# Fitting a minibinder to a DUF3515 domain

The chemical problem at this site is to cover a patch of valine, leucine and proline while satisfying the exposed backbone and charged side chains around it. The target is a DUF3515 domain-containing protein from Streptomyces, possibly one domain of the full chain. Nothing here is measured: structures are predicted, and binding effects are judged from those models.

Target sequence: MRVRYAVGAGALAVMVAASGWAWWARHDSDPRYGLRAAERASGPACTGLAGRWPGRLDGHRRERVDVTGAEAWGAGAVTARCGVTSPGPSADPCVSVNGVDWLLEQARSRQAGRKVLVSYGRSPAVEVTVSPGVRAVDTVLLDLSKAVAPMAQRSHCV

Starting binder: DEDYAALRQFVRAKLRRYREVLQDLLSDDERELFNDFFDAFERGFYRYDYDYAGFRKLYRLFRDFVSDNFGITIGAPQ

This is the structural model for those sequences.
Amino acid sequence: MRVRYAVGAGALAVMVAASGWAWWARHDSDPRYGLRAAERASGPACTGLAGRWPGRLDGHRRERVDVTGAEAWGAGAVTARCGVTSPGPSADPCVSVNGVDWLLEQARSRQAGRKVLVSYGRSPAVEVTVSPGVRAVDTVLLDLSKAVAPMAQRSHCV
Amino acid sequence: DEDYAALRQFVRAKLRRYREVLQDLLSDDERELFNDFFDAFERGFYRYDYDYAGFRKLYRLFRDFVSDNFGITIGAPQ
């Protein structure tokens, strides 16, 4: 008689956990790297990019993530996701590497504890994050720029 | 005279901001090369007469060094 509530509590906890897991699976994400498919990850520009991801970035091996439009290298030392909303004009620094403009989003970088760079002037944009342990961020951008460069560009950093 | 002082401070602040960005992007070997350049560049910054044309030449020198040695072009989003 005293145990009738224990069954209900256990079933509810299992249902809540299963619903949360199904939500993650439905939302095209990988919690290990904090990756979630970007809004326009399924479009033709990002589908084309998927075939151009480099196999290595600064010695870090590519690792498949089951997230549309996204990739990781070196156990998440570098992550990329195609299909994010293009950034507008900003006071953040911009650098051009191998013909691709990259916006270093400083506030986001500080909050994340890693560099957050977003391609500028292309729609959709590619968002890249780089761990503090990566020694040659410019080399990472040089190789990622090769993959991004074919995407149409409508504005430039000056 | 006051216009040149304010312009000098603005240009100096901008170049030091790009120095910080480049420190974050460059490898150890590249950083060593850049730091040697920037130290010499900054020492020379106070020795030259700076009108607007002079500051434009300094910016181009800085930009061209970075581009020629590291393949990075510094700029700002529009």

The binder has 78 residues, so every higher number below belongs to the target. Its first helix lies against the target's Pro93, Val95 and Val137, while its C-terminal tail forms backbone hydrogen bonds with Cys94, Ser96 and Val158. Each candidate is built on the running best and compared with it.

## Helix 1 and the binder's loops

Applied to the running best, methionine in place of Val21 is predicted to disfavor binding. Valine rests on the target's Pro93; methionine also reaches Val95 and Leu104, and the binder's Tyr18 gains contact with Pro93. These added contacts do not explain the decline.

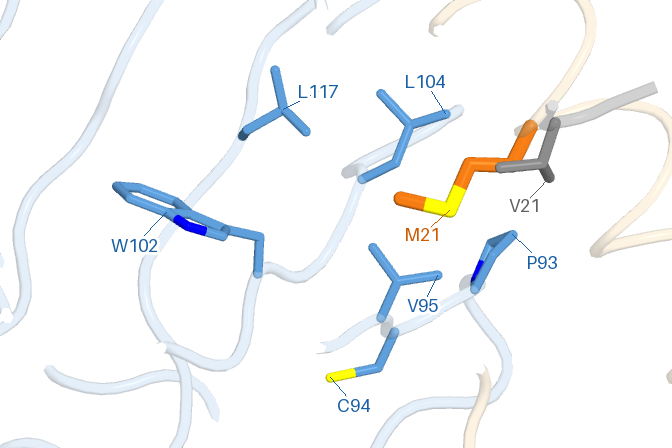
Methionine in place of Val21 near Pro93, Val95 and Leu104, with the old side chain gray, the new one orange and target residues blue. Here and below, any dashes link polar atoms that lie close in one sampled model; the text counts only contacts that most of the models share.

Swapping in alanine for Leu26 and valine for Pro77 is expected to leave a much weaker binder. Leu26 only grazes the target's Arg135 and Asp138, while Pro77 sits against Ser90, Leu103 and Tyr120. The candidate has no reliable bound arrangement, and either edit could be responsible.

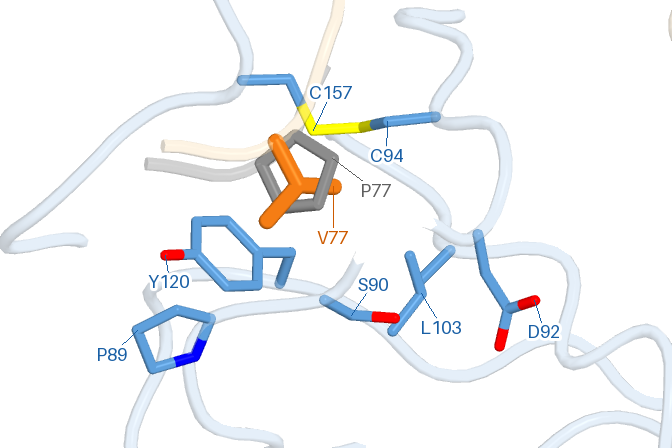
Valine in place of Pro77, near the target's Ser90, Leu103 and Tyr120.

The candidate with phenylalanine in place of Leu25 and glutamate in place of Gly75 behaves as a severely compromised binder in the model. Leu25 contacts the target's Val95 and Val137 and bonds backbone to backbone with Val137 and Asp138; Gly75 pairs similarly with Cys94. Larger side chains may crowd either spot, but the new placement is too uncertain to tell.

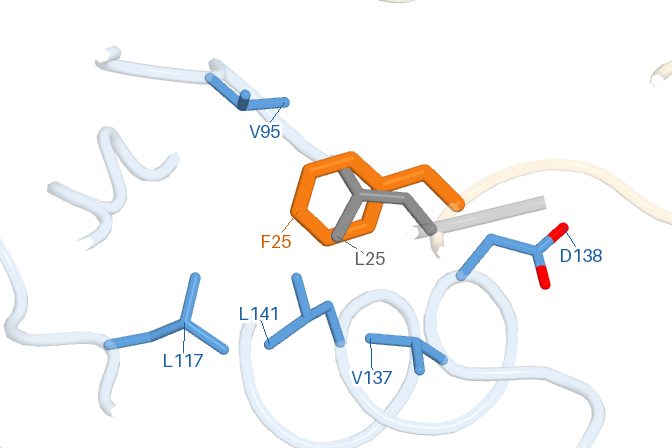
Phenylalanine in place of Leu25, near the target's Val95, Val137 and Leu141.

## Around the C-terminal tail

Tryptophan in place of Pro77 with methionine in place of Gln78 is predicted to be about binding-neutral. Both positions let go of the target, the tail loses its bonds to Cys94 and Val158, and Leu25 leaves Val95. Meanwhile the binder's Tyr18 bonds to the Cys94 backbone and Val21 reaches Leu104, which may compensate. The running best stays.

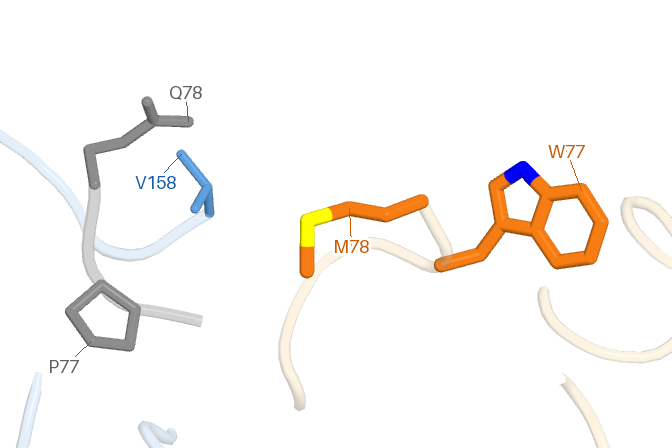
Tryptophan in place of Pro77 and methionine in place of Gln78 near the target's Val158, with the old binder overlaid on the new pose.

Swapping in leucine for Val21 and valine for Ala76 should weaken predicted binding. Leucine adds the target's Val95 to the Pro93 contact, and position 76 keeps its backbone bond to Val158. Neither observation accounts for the setback.

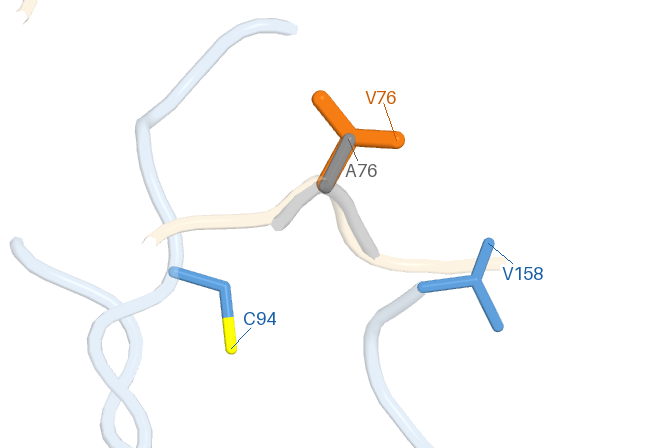
Valine in place of Ala76, near the target's Cys94 and Val158.

With tryptophan in place of Ala76 and tyrosine in place of Pro77, the modelled binder is compromised. Position 76 loses its bond to the target's Val158, Tyr77 merely brushes that residue, and Gln78 no longer bonds to Tyr120. Together, the rings appear to dislodge the tail's tip.

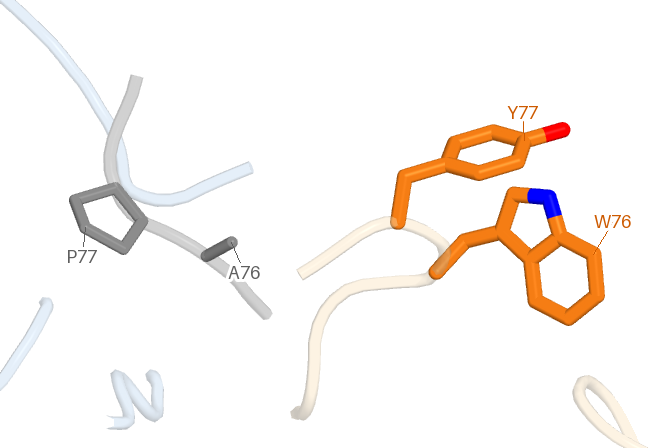
Tryptophan in place of Ala76 and tyrosine in place of Pro77, with the old binder overlaid on the new pose and no target residue near enough to draw.

## The C-terminal end of helix 1

Applied to the running best, tryptophan in place of Leu26 strongly disfavors predicted binding. Leucine hardly reaches the target's Arg135 and Asp138, yet with tryptophan no dependable complex emerges. Leu26 may help shape the binder's loop, a role that target contacts would not reveal.

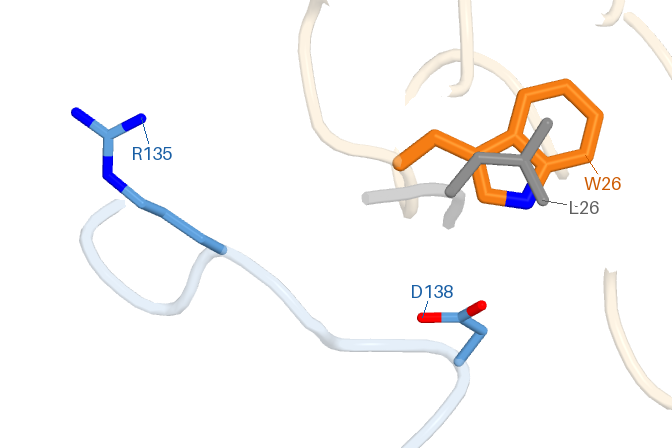
Tryptophan in place of Leu26, near the target's Arg135 and Asp138.

Swapping in asparagine for Leu25 is expected to leave a far weaker binder. Its placement on the target becomes uncertain. Asparagine is close to leucine in size but polar, so burying it against Val95 and Val137 would probably sacrifice hydrogen bonds to water with little return.

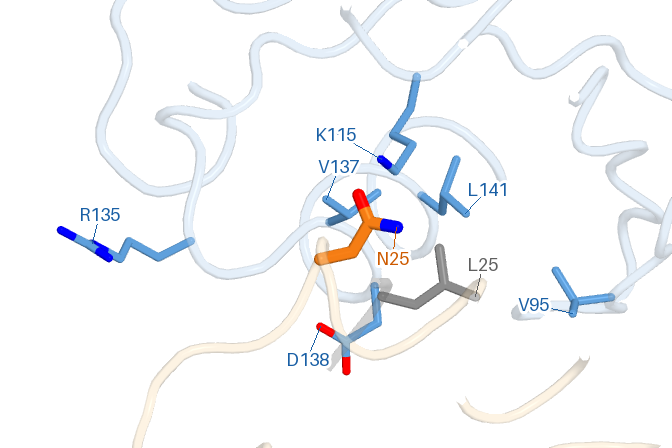
Asparagine in place of Leu25 near the target's Val95 and Val137, with the candidate overlaid on the earlier pose.

The candidate with glutamate in place of Leu26 is computed to be badly compromised, again without a trustworthy complex. Repulsion from the target's Asp138 could contribute. However, the uncharged replacements also fared poorly, which suggests a broader need for leucine's shape and nonpolar character.

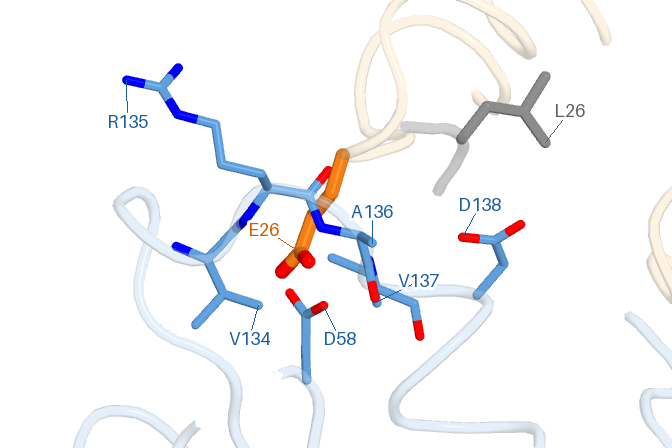
Glutamate in place of Leu26 near the target's Arg135 and Asp138, with the candidate overlaid on the earlier pose.

On its own, leucine in place of Val21 is predicted to disfavor binding. It again extends from the target's Pro93 to Val95, so the earlier valine at 76 is not needed to produce a decline. As with methionine, touching more hydrophobic surface is no guarantee of a better fit.

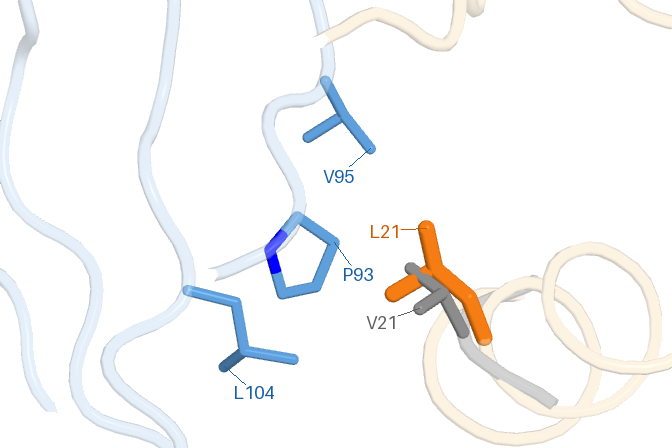
Leucine in place of Val21, near the target's Pro93, Val95 and Leu104.

## The target's central strand and the rim

Swapping in lysine for Thr73 is expected to give a stronger binder. The backbone bond to the target's Ser96 persists, and neighboring Ile74 now meets Val95. Lysine gains no contact itself, so it may help by letting the tail settle against the strand. This candidate becomes the running best.

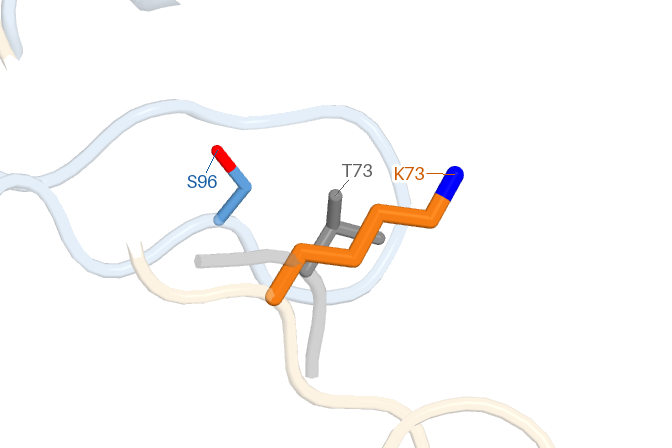
Lysine in place of Thr73, beside the target's Ser96.

A candidate with isoleucine in place of Leu26, tyrosine in place of Gly71 and alanine in place of Pro77 is modelled as a poorer binder. Positions 26 and 71 still only skim the target. Ala77 gains a backbone bond to Ser90 and keeps Tyr120 but loses Pro89 and Leu103, while Leu25 takes over from Asp24 against Lys115. The complex holds together with isoleucine, though the edits' effects cannot be separated.

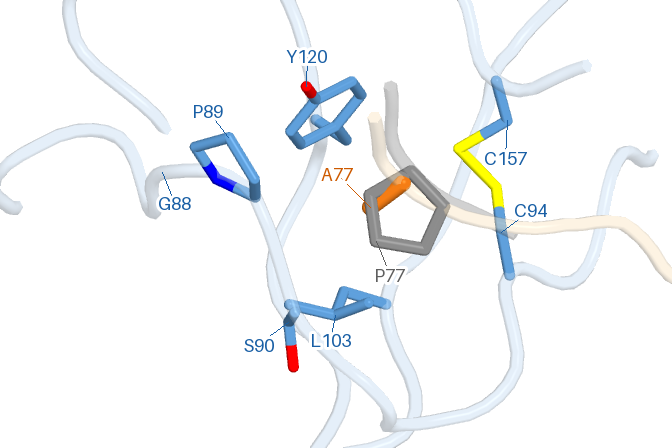
Alanine in place of Pro77, near the target's Pro89, Ser90, Leu103 and Tyr120.

Together, valine in place of Leu25, tyrosine in place of Ser27 and tyrosine in place of Ala76 disfavor predicted binding. Val25 keeps its hydrophobic partners but loses the backbone bond to the target's Val137, and Pro77 leaves Pro89. Tyr27 gains Ala136, Tyr76 gains Asp92 and Pro93, and the binder's Asp28 forms a salt bridge with Arg135. The losses may outweigh these gains.

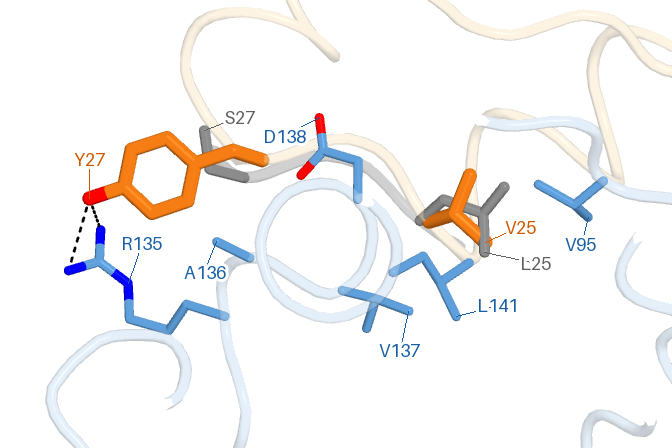
Valine in place of Leu25 and tyrosine in place of Ser27, near the target's Val95, Ala136, Val137 and Asp138.

Swapping in methionine for Val21, lysine for Glu30 and proline for Gly75 is predicted to strengthen binding. Lys30 turns a like-charge encounter with the target's Asp138 into a salt bridge. Pro75 trades the Cys94 backbone bond for contact with Cys157 and Val158, while Tyr18 bonds to Cys94 and lies against Pro93 and Val95. Met21 spans Pro93, Val95 and Leu104. Leu25 and Ile74 leave Val95, and Ile72 leaves Asp138.

All three edits are carried forward. The charge reversal is a plausible contributor, but none is isolated here, and methionine alone was unfavorable in the starting design.

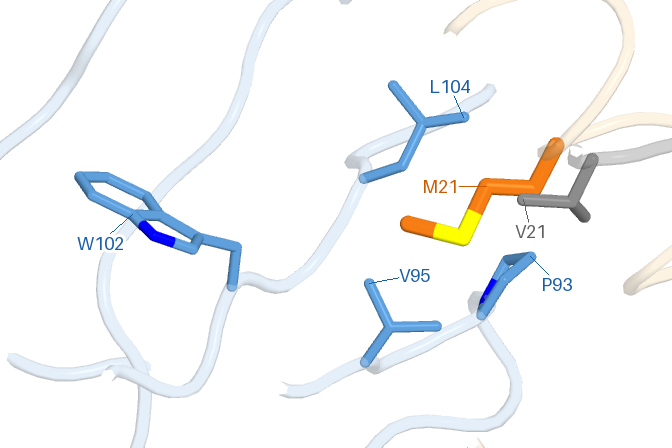
Methionine in place of Val21, near the target's Pro93, Val95, Trp102 and Leu104.

## Helix 1 and the edges of the site

The candidate with glutamine in place of Arg17 and leucine in place of Pro77 behaves as an improved binder in the model. Like arginine, glutamine bonds to the target's Ala91 backbone and contacts Pro93. Position 77 now has no lasting contact with either side chain. The contacts leave the gain unexplained, and both edits join the running best.

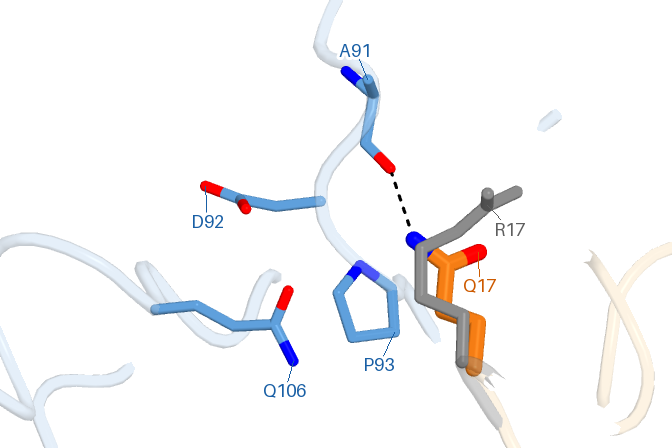
Glutamine in place of Arg17, near the target's Ala91, Asp92 and Pro93.

Applied to the running best, alanine in place of Asp24 is predicted to be roughly binding-neutral. Both residues rest against the target's Lys115, and Leu25 gains Leu141. The aspartate's charge seems to contribute little, but the edit is not kept.

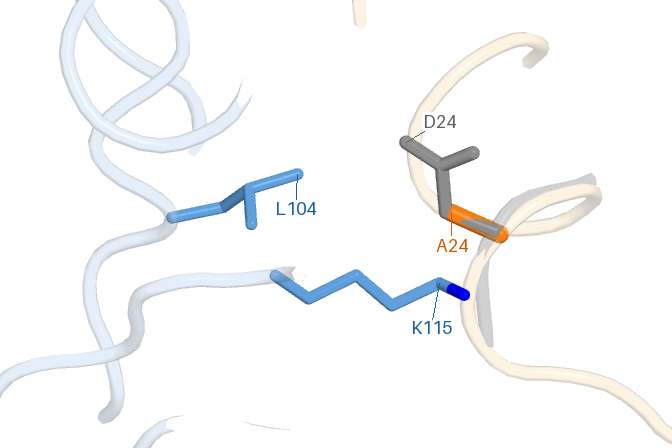
Alanine in place of Asp24, near the target's Leu104 and Lys115.

Swapping in alanine for both Asp24 and the binder's Lys57 is expected to leave an about equally good binder. The contact with the target's Lys115 persists, and position 57, in helix 3, makes no stable contact before or after. Neither edit is adopted.

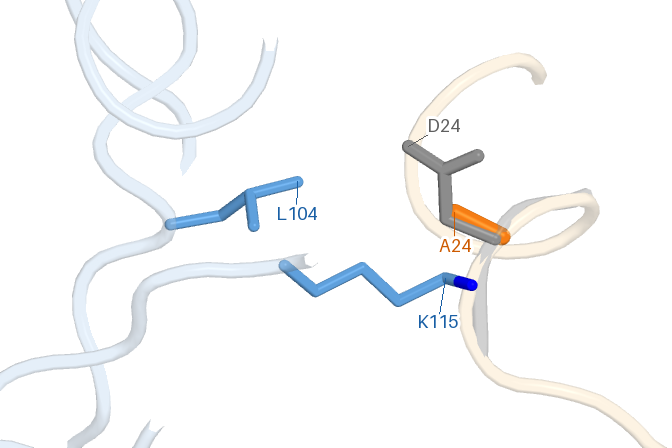
Alanine in place of Asp24 in the candidate also edited at Lys57, near the target's Leu104 and Lys115.

With alanine in place of Asp24 and proline in place of Ser27, the candidate is modelled as roughly equivalent to the running best. Ala24 keeps the target's Lys115. Pro27 keeps Ala136 but, lacking an amide hydrogen, loses the backbone bond to Arg135. Leu25 again reaches Leu141, perhaps offsetting that loss. The running best stays.

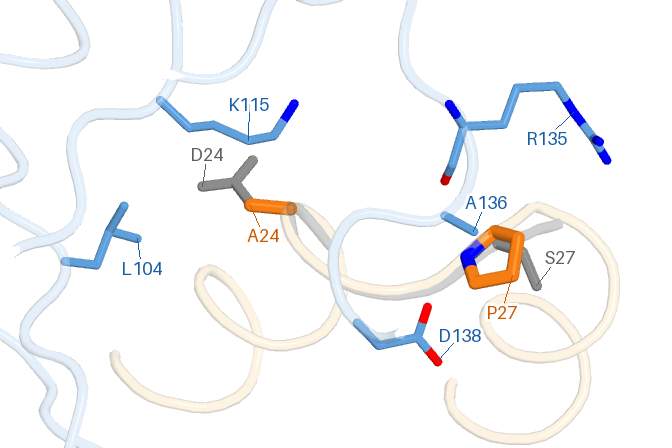
Proline in place of Ser27 and alanine in place of Asp24, near the target's Lys115, Arg135 and Ala136.

## The whole interface

The best design overall carries Gln17, Met21, Lys30, Lys73, Pro75 and Leu77. Its predicted binding is far better than the starting design's, and its interface is modelled with confidence.

Final binder: DEDYAALRQFVRAKLRQYREMLQDLLSDDKRELFNDFFDAFERGFYRYDYDYAGFRKLYRLFRDFVSDNFGIKIPALQ

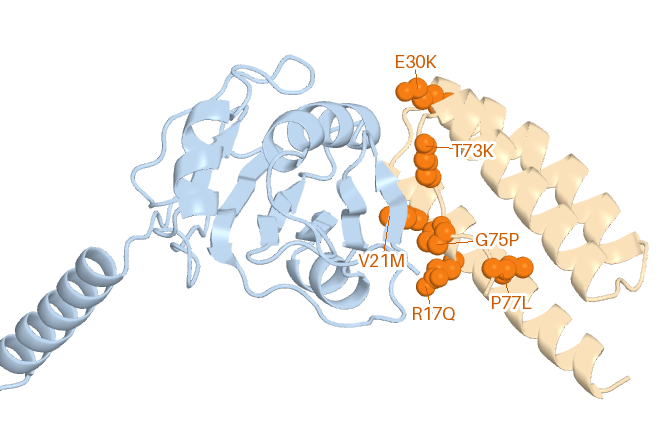
The final complex, with the target pale blue, the binder pale orange and side chains that differ from the start shown as orange spheres.

The predictions favor a binder that covers the target's Pro93, Val95 and Leu104 with Tyr18 and Met21, although methionine appears in an improved design only alongside other edits. Gln17 and Tyr18 supply hydrogen bonds to the backbone of Ala91 and Cys94. Leucine is preferred at 25 and 26, holding the end of helix 1 against Val137 and Asp138.

At the rim, the favored design complements the target's charges, with Lys30 opposite Asp138 and Asp28 opposite Arg135. Its tail places Ile72 on Val95, pairs the Lys73 backbone with Ser96 and sets Pro75 against Cys157 and Val158. Positions 24, 27 and 57 appear more tolerant.

The models argue against a polar residue at 25, a bulky or acidic one at 26, and simply enlarging position 21 by itself. Every candidate with a larger residue at 76 also fared worse, though always with other edits, so alanine remains the safer choice there.